Design review of a minibinder against AppY

The target was the HTH-type transcriptional regulator AppY from Vibrionaceae.

Target sequence: MSAIIQCIHYTGQKSQQLRNVPFIYPSLVWVQTGVKKLQWQNDWINIDAKNWLLTAGHSQQTFINQPSHTVFSSLQLCFFTKPTAALINRSRHHAEKHITPDYSFDQDGEYLFMNLINMPKSLPRNVQECMVNALFEYLANVGRLHLLFSYQDLSWRDKLVELFRQQPGEHHSIESACQHFGLSKSTLIRRLREESTQFREVLAELRMGYALTLLQQQHYTQLDLAQLCGYQSETRFAQRFKKQFGLSLKEYQNTMSVSKGTKMA

Starting binder sequence: MLTEEEKKKLKEAKKLLKEAKKEYPGKKFNFKEFKKSLDKNSTTEDILDILINELYELDYKGEMAAGDYDDSELDNFLS

This is the structural model for those sequences.
Amino acid sequence: MSAIIQCIHYTGQKSQQLRNVPFIYPSLVWVQTGVKKLQWQNDWINIDAKNWLLTAGHSQQTFINQPSHTVFSSLQLCFFTKPTAALINRSRHHAEKHITPDYSFDQDGEYLFMNLINMPKSLPRNVQECMVNALFEYLANVGRLHLLFSYQDLSWRDKLVELFRQQPGEHHSIESACQHFGLSKSTLIRRLREESTQFREVLAELRMGYALTLLQQQHYTQLDLAQLCGYQSETRFAQRFKKQFGLSLKEYQNTMSVSKGTKMA
Amino acid sequence: MLTEEEKKKLKEAKKLLKEAKKEYPGKKFNFKEFKKSLDKNSTTEDILDILINELYELDYKGEMAAGDYDDSELDNFLS
């Protein structure tokens, strides 16, 4: 029984400047306290408590999380289910030609978001889907739903991410990916090369996003975090983390808290 | 004749194999089995990319081995 949504809570006590943060799932980001300064088209957009950031799956974002006085706090509502093509098309027909990736929501939007966060996981799947679709209808009516869902143009990089996203820390081989897609190794490798990437690079990017998520939800030793993310080498894990995000794991943890080894369930 | 990109990838593959020899002596990378996994239309660049990914996969699993590897072995394999 797989979840159809997930809400991730992000916190910080100091300014967090991160680059190339992968957003694997279509998401709404709602800043509760502080400001997220998003880099967008050579400019900066402020995301605060009065607007959502809408992010497509298979995207990367560069941003600064700026605390207000003592804390930065945000909610990321991730969608694991997809609206119908008809609803996405309605959203395009409502949209203005040039829109930003944010949306200033009203009381109805807030109500629908909060209802999904509080949705009992025990509800039958079809009922959960109806509740999620209510938010999708809202977003379609305001011409924003299609910013979240761009399913027909997946690159091979994104197809690999889709294949691995449920178990990012598990072993994943080129051979198993090739068997899944019905491709030879050389064909898959050439497709990825045409996209200026490699199999191991795609997997590493996915695993770094997973690491960031784990760090928000509880504390891990660096060794345990590396192992959960599929790395046997703590050193290779730490080097990739800094390459991906622009700061070390230690620097990132220092923005959150001084507590280490504390489990926060 | 190798392109500049192929030379770069060849250097990386040789580095990985020599590191494996240093850490896991006594086992040998099986170039014959690796050749069986390639399709007949593989270019040199394809072969090097596949090899590099397989070597990193073996390293992730702690199974990387190169035994008595010598750089001429990879050079001969590609010729």

All structures and outcomes were computed rather than measured, with each effect judged by comparing predicted interfaces.

Round 1. Phenylalanine went in place of Glu45, in the binder's third helix, where the glutamate had rested against the target's Arg193 and formed a salt bridge with it. The variant ranked far lower than the starting design, which remained the parent sequence. It could not be placed reliably on the target, so there were no new contacts to read. Losing a negative charge opposite the arginine was a likely cause.

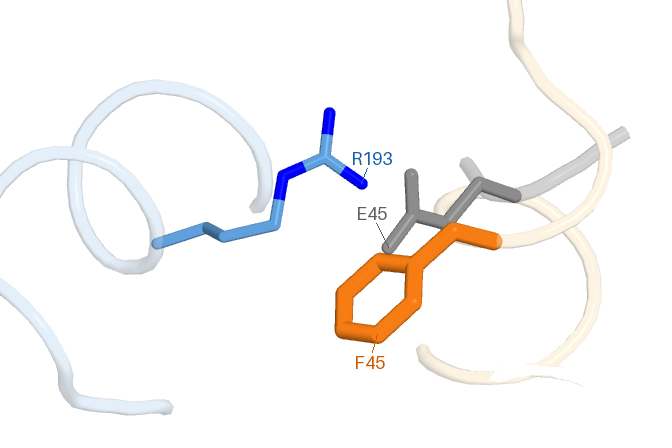
Phenylalanine in place of binder Glu45 near target Arg193, with the old side chain gray, the new one orange and the target blue. Only one of the repeated predictions is pictured each time, with dashes for its possible hydrogen bonds; some don't hold up in repeat predictions, and the text doesn't count them.

Round 2. Aspartate was put in place of both Glu45, the partner of target Arg193, and Asn53, further along the same helix. Asn53 had touched the target's Ile174 and Phe199 and hydrogen-bonded to the backbone of its Arg200. The pair ranked about level with the parent sequence and was not kept. Asp45 preserved the salt bridge, suggesting that a shorter acid sufficed. Asp53 added a salt bridge to Arg200 but lost contact with Ile174, while binder Asp49 replaced Glu12 as another partner of Arg200. Gains and losses may have balanced.

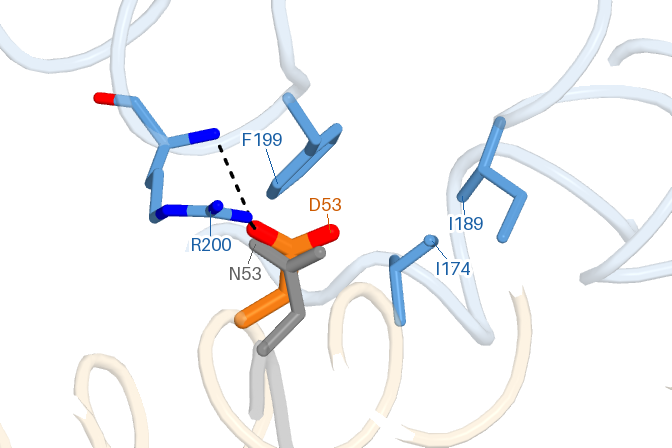
Aspartate in place of binder Asn53, with target Ile174, Ile189, Phe199 and Arg200.

Round 3. This round combined methionine in place of Glu45 with phenylalanine in place of Asp46. Both binder acids had paired with target Arg193, and Asp46 had also bridged to target Arg190 and touched Ser186. The design underperformed badly in silico and was dropped. No dependable arrangement of the complex emerged. Stripping charge from beside these arginines probably hurt, although the share of each change was unknown.

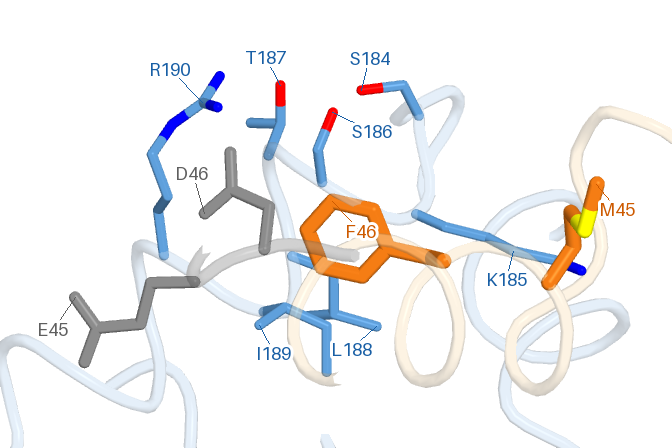
Methionine in place of binder Glu45 and phenylalanine in place of Asp46, overlaid on the parent's pose near target Ser186, Ile189 and Arg190.

Round 4. Tryptophan was tried in place of the binder's Glu45, the acid lying against target Arg193. This variant was expected to be a much weaker binder, and the parent sequence stood. Its position on the target was uncertain. As with phenylalanine, a large neutral ring appeared to be a poor substitute for a charge pair.

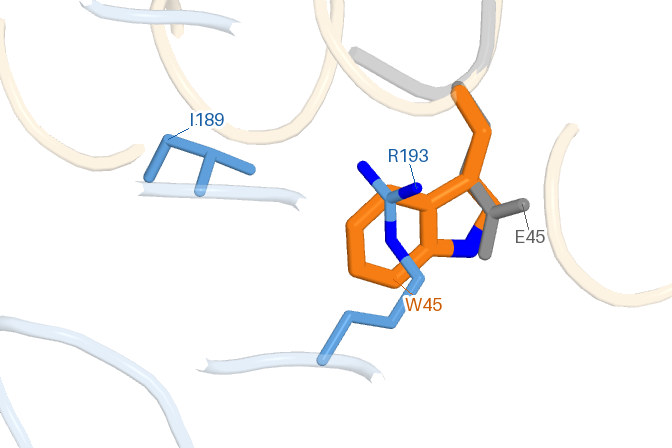
Tryptophan in place of binder Glu45, overlaid on the parent's pose beside target Ile189 and Arg193.

Round 5. Near the end of the third helix, lysine went in place of Glu57 and histidine in place of Tyr60. Glu57 had hydrogen-bonded to the target's His171 and touched its Ser173, while Tyr60 had leaned on target Tyr231. The result ranked far below the parent sequence and was set aside. The prediction offered no trustworthy contacts. Reversing a charge near a basic target surface was a plausible cause, but this round could not separate the changes.

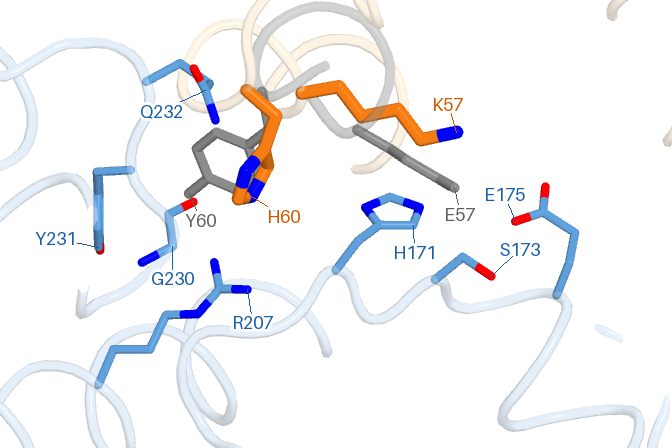
Lysine in place of binder Glu57 and histidine in place of Tyr60, with target His171, Ser173, Arg207 and Tyr231.

Round 6. The binder received tyrosine in place of Phe31, a second-helix residue without lasting target contact, and methionine in place of Gly62, a loop residue that grazed target Gln232. Together they underperformed in silico by a wide margin, and neither was retained. The binding mode was unresolved, so contacts gave no explanation. Either change might have disturbed the binder's own shape, since glycine permits unusual turns and tyrosine adds a polar group.

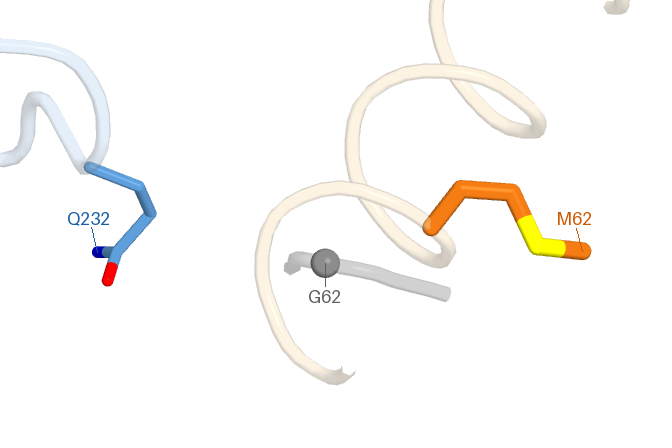
Methionine in place of binder Gly62, beside target Gln232.

Round 7. Methionine was introduced in place of the binder's Tyr60, whose ring had lain against target Tyr231. The variant ranked higher and became the parent sequence. Met60 kept that contact and added a hydrogen bond between its backbone and that of target Gln232. Elsewhere, binder Asn53 settled against target Arg200, and binder Glu57 gained a salt bridge to target Arg207. The slimmer, flexible side chain may have let the backbones approach while preserving hydrophobic contact.

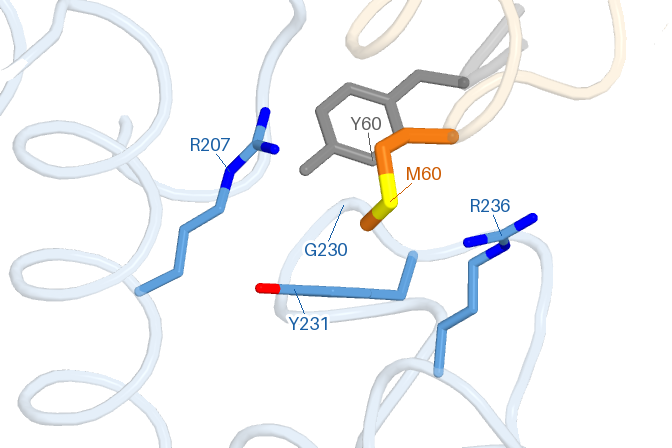
Methionine in place of binder Tyr60, with target Arg207, Gly230, Tyr231 and Arg236.

Round 8. Phenylalanine in place of Glu45 was tested with Met60 present, the glutamate having kept its salt bridge to target Arg193. The design was expected to be a weaker binder than the parent sequence and was discarded. Phe45 still lay against Arg193 but could not pair with its charge. New hydrogen bonds, including one from binder Ser42 to target Ser186, evidently did not compensate. This supported the inference that position 45 needed charge as well as contact.

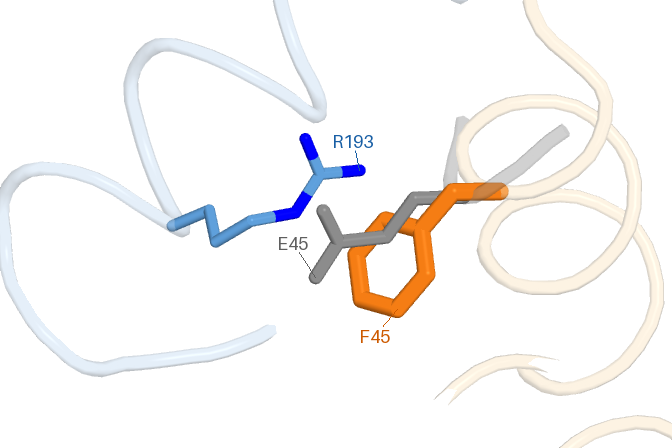
Phenylalanine in place of binder Glu45, next to target Arg193.

Round 9. The changes were leucine in place of Ile52 and valine in place of Glu54, midway along the third helix. Ile52 had touched target Arg200, and Glu54 had formed a salt bridge with target Lys185. The variant ranked lower, leaving the parent sequence unchanged. Leu52 still reached Arg200, but Val54 made no consistent target contact. Binder Asn53 also lost target Ile174, and binder Glu57 lost its bridge to Arg207. Removing the acid was the likelier culprit, though neither change was tested alone.

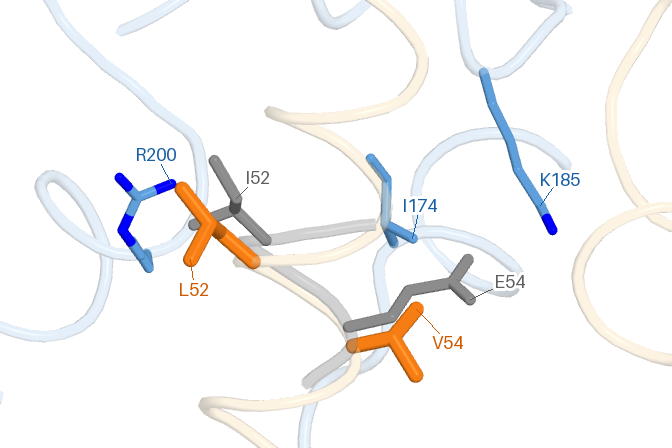
Leucine in place of binder Ile52 and valine in place of Glu54, with target Ile174, Lys185 and Arg200.

Round 10. Lysine went in place of binder Glu57, which had hydrogen-bonded to the target's His171 and paired with its Arg207. This change underperformed severely in silico and was not adopted. No reliable complex was predicted, but repulsion from Arg207 was a reasonable inference. The result suggested that the lysine alone could have accounted for round 5.

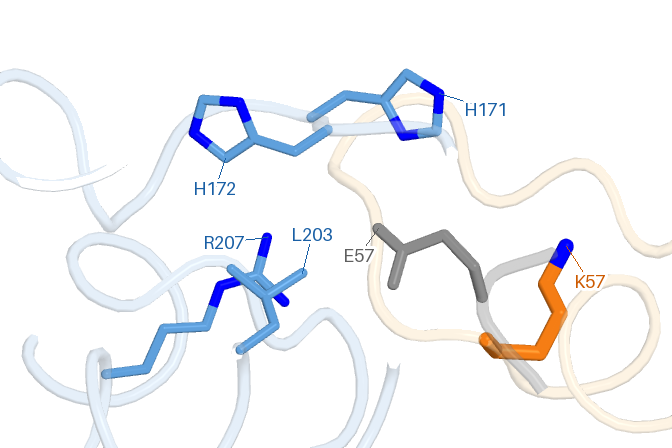
Lysine in place of binder Glu57, overlaid on the parent's pose among target His171, His172, Leu203 and Arg207.

Round 11. Aspartate in place of Glu45 was combined with alanine in place of Glu57. The former glutamate had engaged target Arg193, and the latter target His171 and Arg207. The ranking was essentially unchanged, and the parent sequence was retained. Asp45 held its salt bridge, whereas Ala57 only brushed His171. The polar contacts of Glu57 therefore seemed dispensable, implying that lysine had done harm beyond removing them.

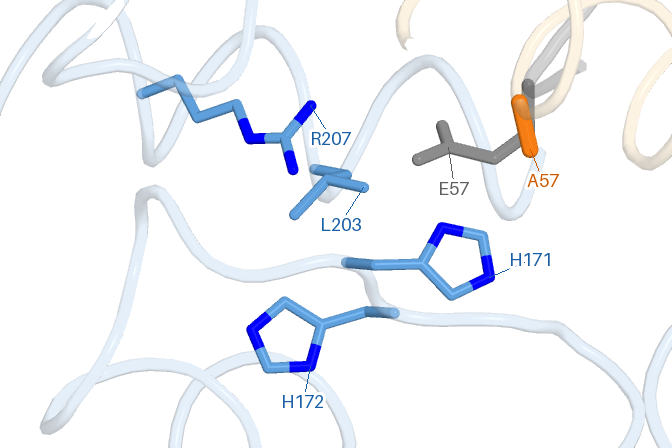
Alanine in place of binder Glu57, with target His171, His172, Leu203 and Arg207.

Round 12. The third helix took threonine in place of Glu57 and tyrosine in place of Lys61. Both old residues had hydrogen-bonded to target His171, and Glu57 had bridged to target Arg207. The design performed on a par with the parent sequence in silico and was not carried forward. Thr57 made glancing contact with target Phe199. Tyr61 lay against the target's His171 and Arg207, hydrogen-bonding to that arginine and to the backbone of target Glu170 and His172. These additions may merely have offset what was lost.

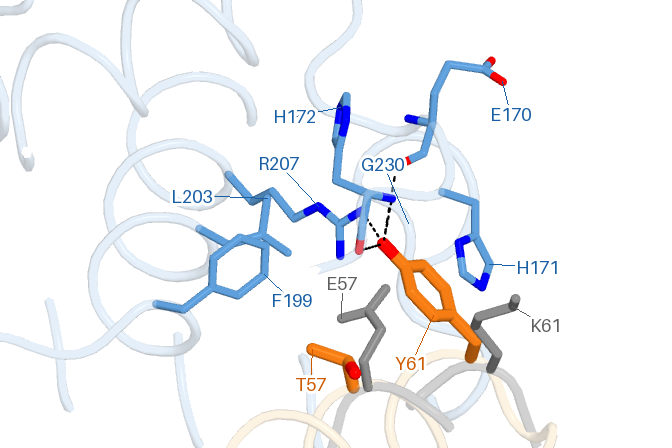
Threonine in place of binder Glu57 and tyrosine in place of Lys61, with target Glu170, His171, His172, Phe199 and Arg207.

Round 13. Tyrosine in place of Ala20 accompanied leucine in place of Glu57. Ala20, in the binder's first helix, had made no persistent target contact, while Glu57 had engaged the target's His171 and Arg207. The variant outperformed the parent sequence in silico and replaced it. Leu57 rested on target Phe199, and Tyr20 found no regular partner. Leucine probably reached a hydrophobic surface that alanine and threonine were too small to cover, although a contribution from Tyr20 could not be excluded.

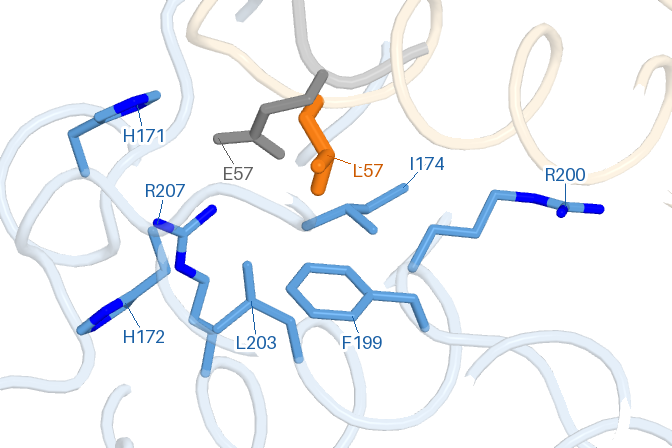
Leucine in place of binder Glu57, with target His171, Ile174, Phe199, Leu203 and Arg207.

Round 14. Alanine went in place of Ser42, a binder loop residue that skimmed target Ser186, and aspartate in place of Asn53. The asparagine had contacted the target's Ile174, Phe199 and Arg200, with hydrogen bonds to its Gln198 and nearby backbone. Expected to be a stronger binder, this design became the parent sequence. Asp53 kept the packing and the bond to the Arg200 backbone, trading the other hydrogen bonds for a salt bridge to Arg200. Ala42 remained peripheral. The added charge plausibly helped, but Asp53 had brought no net gain in round 2, so the surrounding sequence or Ala42 may have mattered.

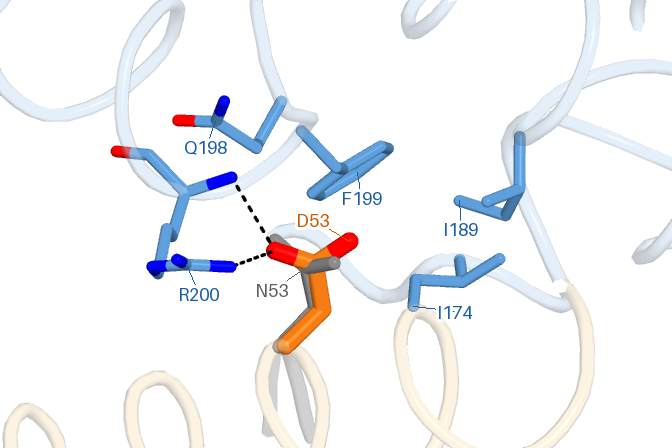
Aspartate in place of binder Asn53, with target Ile174, Gln198, Phe199 and Arg200.

The design from round 14 was the best overall and ranked far higher than the start. It carried tyrosine in place of Ala20, alanine in place of Ser42, aspartate in place of Asn53, leucine in place of Glu57 and methionine in place of Tyr60.

Final binder sequence: MLTEEEKKKLKEAKKLLKEYKKEYPGKKFNFKEFKKSLDKNATTEDILDILIDELYLLDMKGEMAAGDYDDSELDNFLS

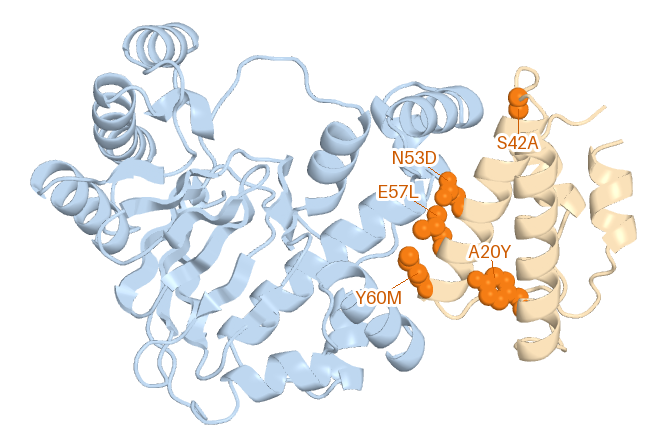
The whole final complex, with the target pale blue, the binder pale orange and side chains that differ from the start as orange spheres.

The predictions favored a binder whose third helix presented acids to the target's basic residues. The clearest case was position 45, where glutamate or aspartate paired with target Arg193. Less directly supported were binder Asp46 facing target Arg190 and Arg193, Asp53 facing Arg200, and Glu54 facing Lys185. Further along that helix, the predictions preferred nonpolar side chains: leucine at 57 against target Ile174 and Phe199, and methionine at 60 against target Tyr231, the only improvement traced to a single change. They disfavored bulky neutral residues at 45 and lysine at 57, and gave reason for caution in altering binder Phe31 and Gly62 together, despite how little those residues touched the target.